A nanobody against a Bacillales ECF sigma factor

The starting design was a 122-residue nanobody modelled against an RNA polymerase sigma-70 factor of the ECF subfamily from Bacillales, possibly a single domain of that protein. All structures and binding outcomes described here were computed, not measured.

Target: MSYSTQIVELAIAGNKQAFEQLLKFESEKLYKIAFLHMRNKEDALDVLQEATYKAYTSIHQLKSPAFFSTWLVKILIRTAYKELERKKKMIQLPEETILFILESNQELDPSIDLSEALAFLNVDYRNVITL

Starting binder: EVQLQASGGGLVQAGGSLRLSCAASGSIFRVLGWAWYRQSPGKERELVAKSNSRSTDYADSVKGRFTISNDAAKNTVDLQMNSLKPEDTAVYYCNALVGLSPTDWLDADEVWGQGTQVTVSS

Predicted complex (target, then binder):
Amino acid sequence: MSYSTQIVELAIAGNKQAFEQLLKFESEKLYKIAFLHMRNKEDALDVLQEATYKAYTSIHQLKSPAFFSTWLVKILIRTAYKELERKKKMIQLPEETILFILESNQELDPSIDLSEALAFLNVDYRNVITL
Amino acid sequence: EVQLQASGGGLVQAGGSLRLSCAASGSIFRVLGWAWYRQSPGKERELVAKSNSRSTDYADSVKGRFTISNDAAKNTVDLQMNSLKPEDTAVYYCNALVGLSPTDWLDADEVWGQGTQVTVSS
């Protein structure tokens, strides 16, 4: 991770800018996981937006800042599973694949064209936080 | 239900070493990650070190002096503390992310141990 637990603690205490910074650091991993489940950009962005909202409203419940990234990914995956269940689809990634993405300290592969999706995410995230 | 038990604290002179240990016990569970926190009198709790299966991370104030390591077979985590300084004096807490099912890590939950006092005299 490239951010300190102090930023996580600020977000737990209600600091909106700290929460936005955390999501910026995590957004590419979150989108990749959502896309691997949903298999299309629009559904992945919807899942990411909903998961971001849930995370923002529940981060005060996180007791250990050390586990923020895992906690956030769990919210994302549960959100994706609810949407897949609503659509009567059964897609589950292998746990090993999810843990590999979660535990990676590496940048996303630059050859993956996610730039448009990440730009849309940044806009939607800001609207959720501002409201 | 999973419980954490920390041990190994005590009094040591500056420059000395201590090794803290924390053991998880309970019904069927799997530890997904470990953390050590500390809290000095009059200060906020701070993360000292964290570990999972692929990585470790340390607070800047302890890098090079402290080493976190775990034994998955025993469900234990250790914190080796070398070159101790008076400012390392604190109550140290172990903390774990624990999966409550061998097949469903999404039900993982946070568990905290009781603190163990470390006192470093000058």

Numbering runs sequentially along each chain, not by an antibody scheme. The binder's framework residues Tyr37, Leu47 and Trp112, together with Lys50, Asn95, Leu97 and Glu110, gathered around the target loop from Lys63 to Phe67. In CDR3, the third binding loop, Trp105 and Leu106 lay against a helical surface that included target Lys74 and Ile77. Binder Arg30 and Arg54 formed salt bridges with target Glu95 and Glu103, respectively. Each mutant was compared with the parent sequence, meaning the best design up to that point.

After Arg54Leu in CDR2, predicted binding deteriorated sharply. The arginine had rested against target Glu103 and paired with its charge, which leucine cannot do. No reliable pose emerged, suggesting that this pairing helped anchor the starting design.

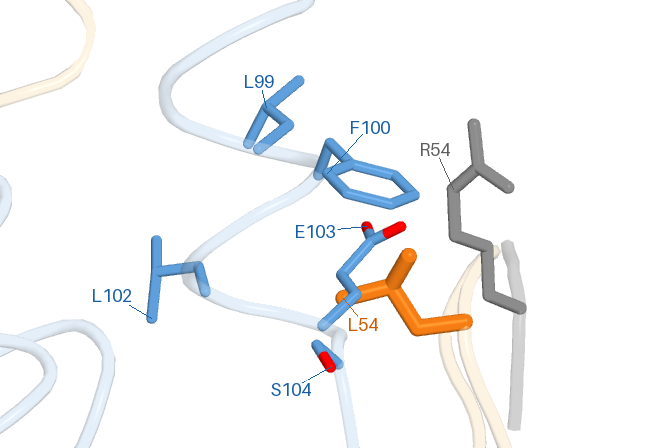
Arg54Leu laid onto the parent pose near target Phe100 and Glu103, with the old side chain gray, the new one orange and target residues blue. Each close-up shows one of several predicted models, with close polar atoms joined by dashes; a bond that most other predictions lack is treated as absent in the text.

The Asn52Ser and Ser53Arg double mutant was predicted to bind much less strongly. In CDR2, Asn52 had only grazed target Glu103 and Ser53 had no steady partner, so the old contacts did not explain why the mutant could not be placed with confidence.

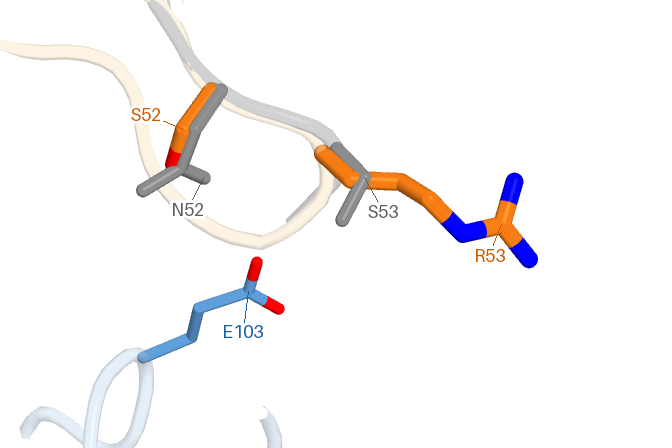
Asn52Ser and Ser53Arg overlaid on the parent pose beside target Glu103.

With Asn95Phe, Leu106Met and Ala108Ile applied to CDR3, modelled binding was greatly reduced. Asn95 had hydrogen-bonded to target Ser64, Leu106 had lain against target Lys74, Ile77 and Tyr81, and the Ala108 backbone had bonded to that same lysine. The pose became uncertain, perhaps through crowding or the loss of the asparagine amide.

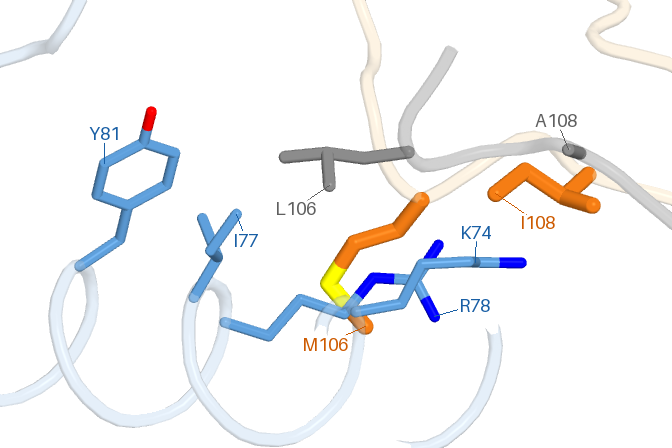
Leu106Met and Ala108Ile on the parent pose, with target Lys74, Ile77, Arg78 and Tyr81.

Together, Arg54Trp, Trp105Arg and Glu110Asn strongly disfavored predicted binding. They removed the charge facing target Glu103, put a cation beside nonpolar target Ile77 and Ile98, and replaced the carboxylate that had bonded to the backbone of target Lys63 and Ser64. Any of these could explain the lack of a convincing pose.

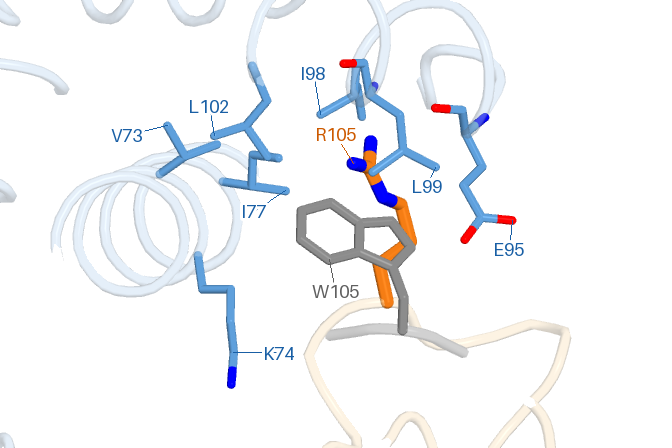
Trp105Arg on the parent pose among target Lys74, Ile77, Glu95 and Ile98.

When Glu110Asp was applied to CDR3, computed binding went up. The shorter side chain kept its charge but gave up the hydrogen bonds to the backbone of target Lys63 and Ser64, settling against target Ser64 and Phe67. That fit may have compensated, although the contacts did not clearly explain the gain. This mutant became the parent sequence.

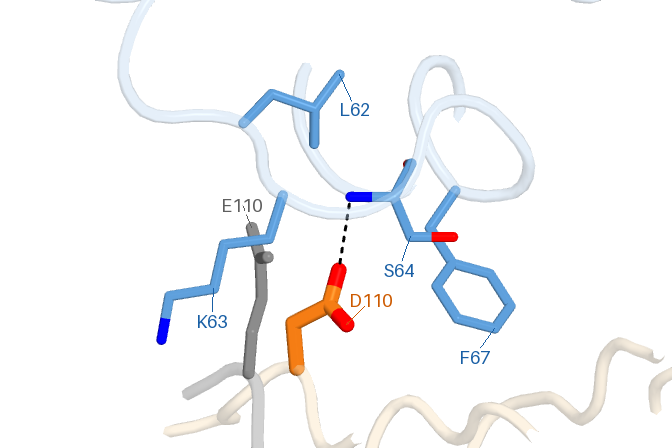
Glu110Asp beside target Leu62, Lys63, Ser64 and Phe67.

After Leu32Asp, Trp105Val and the reversion Asp110Glu, predicted affinity was higher. In CDR1, Leu32 had lacked a steady partner, whereas Asp32 formed a salt bridge with target Lys74. Val105 kept the tryptophan's contacts with target Glu95 and Ile98, added target Leu99 and bonded to the lysine through its backbone. Glu110 recovered its hydrogen bonds, and binder Asp104 gained a salt bridge with target Arg78. Better charge pairing plausibly contributed, but no mutation could be credited alone. All three were carried forward.

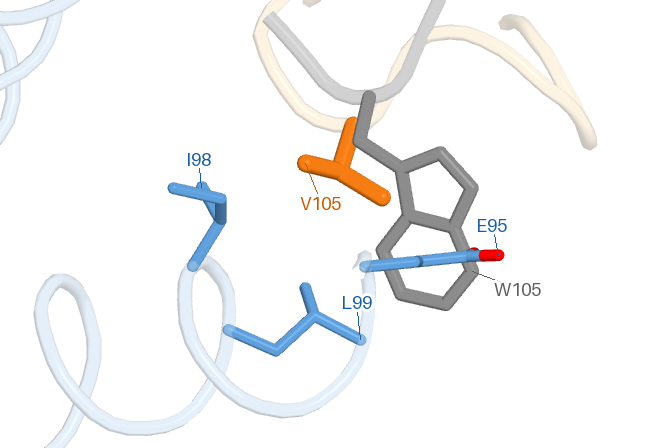
Trp105Val with target Glu95, Ile98 and Leu99.

Following Leu97Phe, Asp104Pro and Leu106Ile in CDR3, predicted binding deteriorated severely. Leu97 had sat against target Phe67 and Thr70, Asp104 had paired with target Arg78, and the Leu106 backbone had bonded to target Lys74 and Arg78. No dependable pose was found. Proline removed a charge and, like the branched isoleucine, may have restricted the loop, while phenylalanine may have been too large.

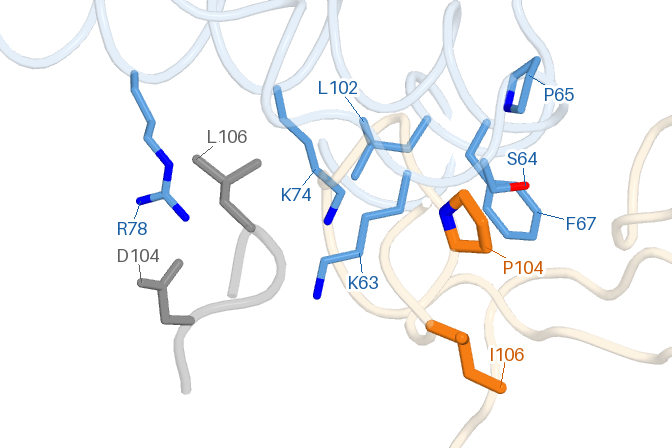
Asp104Pro and Leu106Ile on the parent pose, with target residues including Lys74 and Arg78.

The Ser53Phe mutant was expected to bind less strongly. The serine's hydrogen bond to target Glu103 gave way to ring contacts with target Leu102 and Glu103. Binder Asn52 also lost its bond to that glutamate's backbone, and binder Arg54 its packing there. Although binder Arg30 regained its salt bridge with target Glu95, the polar arrangement in CDR2 was apparently worth more.

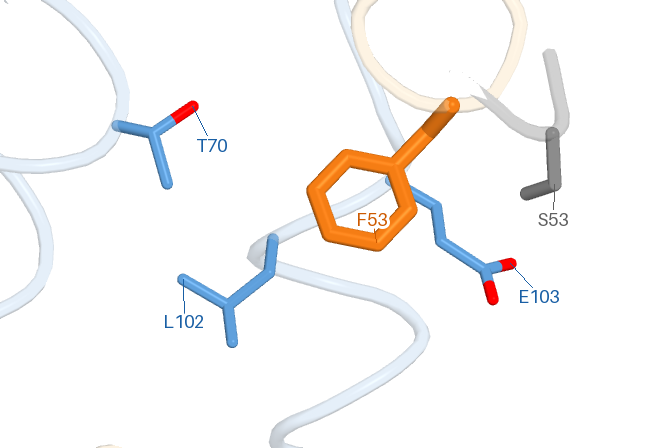
Ser53Phe with target Thr70, Leu102 and Glu103.

With Arg30Tyr, Asn52His and Val105Tyr in place, modelled binding was much reduced. Arg30 had only brushed the target, but Asn52 had bonded to the backbone of target Glu103 and Val105 had fitted against target Glu95, Ile98 and Leu99. The three rings may have been hard to accommodate, though there was no trustworthy pose to confirm it.

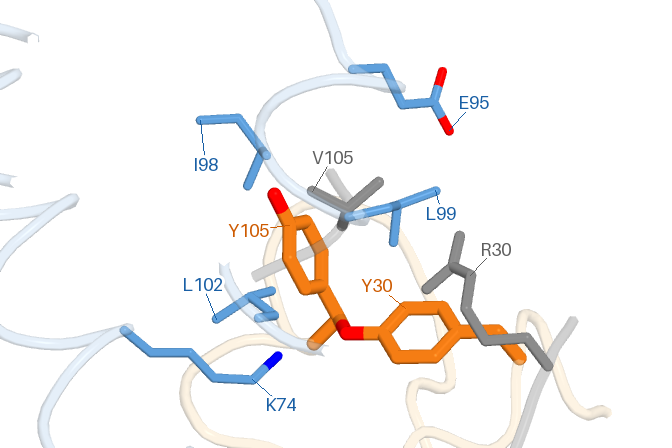
Arg30Tyr and Val105Tyr on the parent pose near target Lys74, Glu95, Ile98 and Leu99.

The combination of Ser53Asn, Ala96Tyr and Glu110Tyr heavily disfavored computed binding. Ser53 had hydrogen-bonded to target Glu103 and Glu110 to the target loop's backbone, while Ala96 had scarcely reached target Phe67. Disturbed hydrogen bonds or the bulk of two tyrosines could have left the mutant without a defined position.

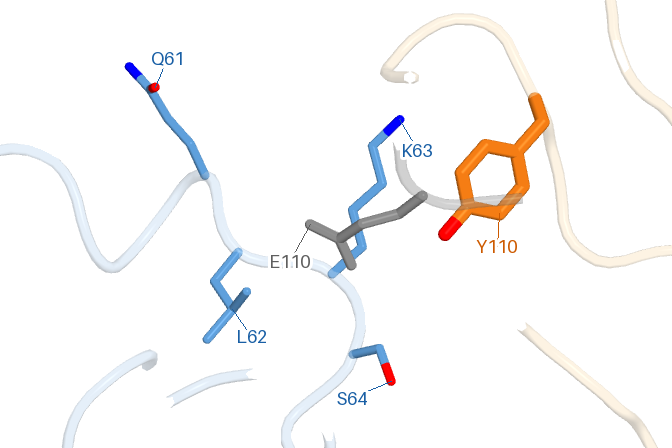
Glu110Tyr on the parent pose beside target Gln61 to Ser64.

When Arg30Gln, Leu97Gly and Leu106Ile were applied, predicted binding went down steeply. Glycine removed the side chain that had covered target Phe67 and Thr70, isoleucine reshaped the one facing target Lys74, Ile77 and Arg78, and glutamine removed a peripheral charge. The pose was unresolved, and these effects could not be separated.

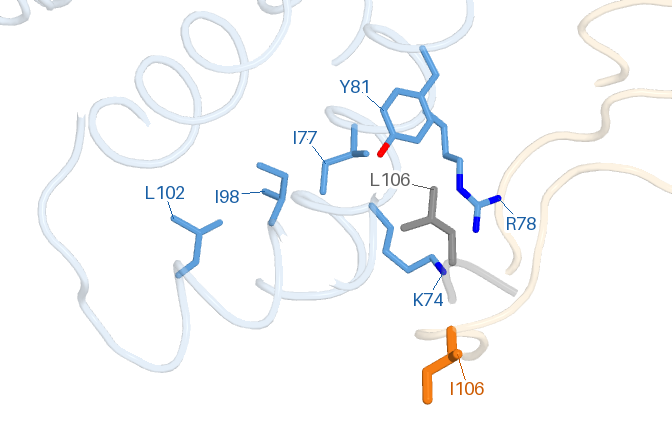
Leu106Ile with target Lys74, Ile77, Arg78 and Tyr81.

After Arg30Ser alone, computed affinity was far lower. The arginine had made only glancing contact with target Glu95 and Leu99, and the serine hardly met target Lys74. Yet the whole binder shifted. It gained contacts with target Thr70, Trp71 and Lys74, but framework Tyr37 lost its hold on target Pro65 and Ala66, and framework Leu47 left target Thr5. Arg30 may therefore have helped orient the binder in a way its own contacts did not reveal.

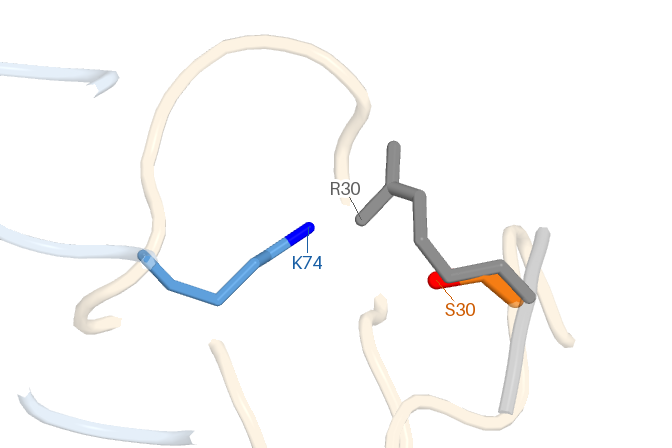
Arg30Ser near target Lys74, with the parent binder laid onto the mutant's pose.

Following Ala96Leu and Asp104Gln, modelled binding deteriorated greatly. Neutral glutamine could not reproduce the salt bridge to target Arg78, and leucine added bulk where alanine had just reached target Phe67. Either might account for the absence of a credible pose.

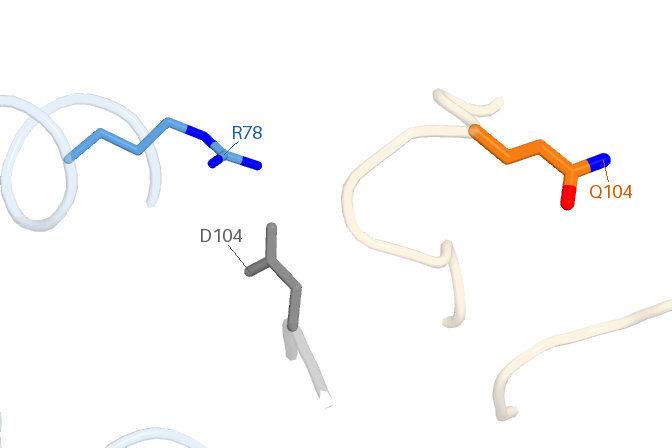
Asp104Gln on the parent pose beside target Arg78.

The Phe29Ser and Val105Leu mutant was predicted to bind more strongly. Leu105 retained the valine's backbone bond to target Lys74 and its contacts with target Glu95, Ile98 and Leu99, perhaps filling that patch better. Binder position 29 had no lasting contact before or after, though an indirect effect on CDR1 remained possible. Binder Arg54 lost its salt bridge with target Glu103, so that pairing appeared dispensable in this setting. Both mutations entered the parent sequence.

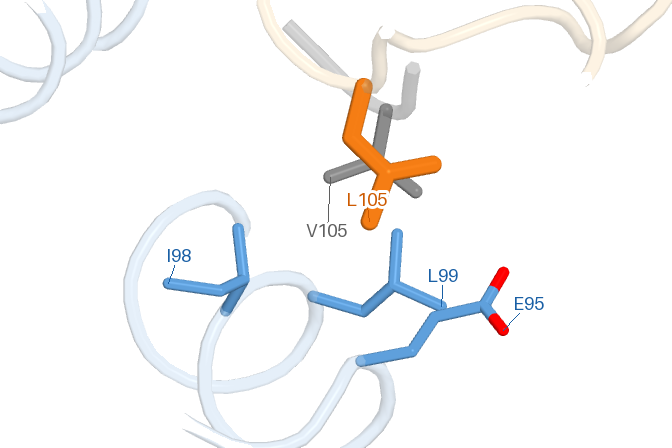
Val105Leu with target Glu95, Ile98 and Leu99.

With Lys50Tyr and Leu106Phe applied, expected binding was sharply reduced. Lys50 had bonded to the backbone of target Ala66, a residue that tyrosine merely skimmed. Phe106 still met target Lys74 and Arg78, but lost the leucine's contacts with target Ile77 and Tyr81 and its backbone bond to the arginine. Binder Asn52 and Ser53 lost their bonds to target Glu103, and binder Leu105 left target Leu99, suggesting that one or both rings had loosened the wider fit.

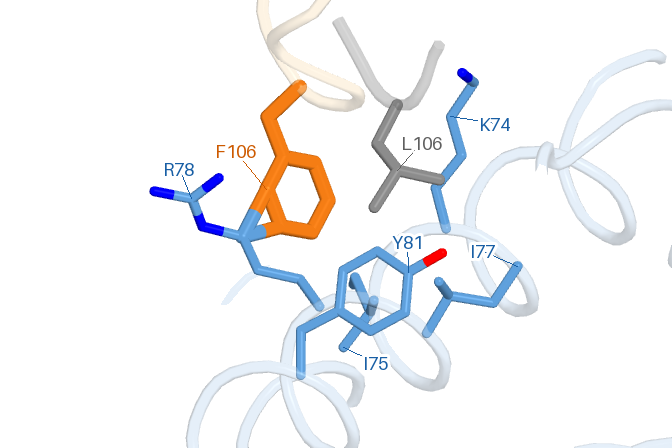
Leu106Phe with target Lys74, Ile77, Arg78 and Tyr81.

On its own, Leu97Gly in CDR3 strongly disfavored predicted binding. Without the side chain that had rested on target Phe67 and Thr70, the binder could not be placed reliably. Lost nonpolar packing, possibly with added backbone flexibility, was the likely cause, and may have sufficed to undo the earlier triple mutant containing this mutation.

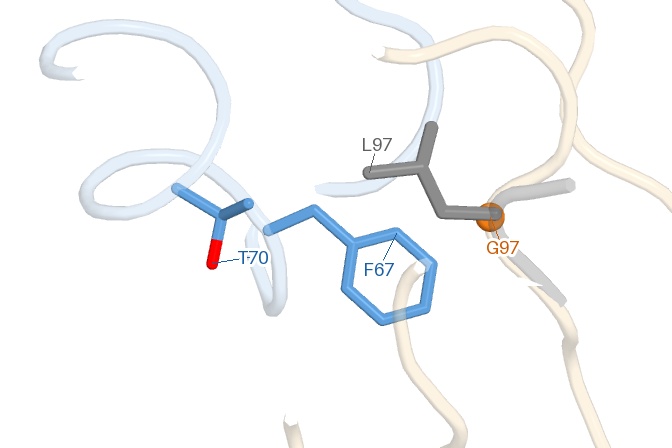
Leu97Gly with target Phe67 and Thr70.

The best design overall carried Phe29Ser, Leu32Asp and Trp105Leu relative to the start. It was predicted to bind far better than the starting design, with moderate confidence in the modelled interface.

Final binder: EVQLQASGGGLVQAGGSLRLSCAASGSISRVDGWAWYRQSPGKERELVAKSNSRSTDYADSVKGRFTISNDAAKNTVDLQMNSLKPEDTAVYYCNALVGLSPTDLLDADEVWGQGTQVTVSS

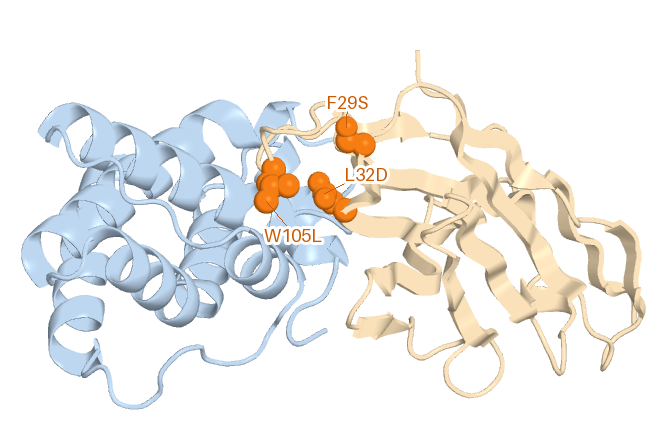
The final complex, with the target pale blue, the binder pale orange and the side chains that differ from the start as orange spheres.

The predictions favored a binder that met three parts of this target. Around the target loop from Lys63 to Phe67, they favored leucine at binder position 97, supported by hydrogen bonds from Tyr37, Lys50 and Asn95 and an acid at 110. Aspartate won the only direct comparison there, although the best design carried glutamate. On the helical surface, they favored acids at binder positions 32 and 104 opposite target Lys74 and Arg78, with aliphatic side chains at 105 and 106 and a CDR3 backbone free to form hydrogen bonds, though this evidence came from combined mutations. At target Glu103, they favored the binder's polar Asn52, Ser53 and Arg54.

The clearest changes to avoid, each disfavored on its own, were glycine at binder position 97, serine at 30, leucine at 54 and, less severely, phenylalanine at 53. Every mutant that introduced an aromatic ring, enlarged Ala96 or removed the charge of Asp104 was also predicted to bind less well, although nearly all carried other mutations too.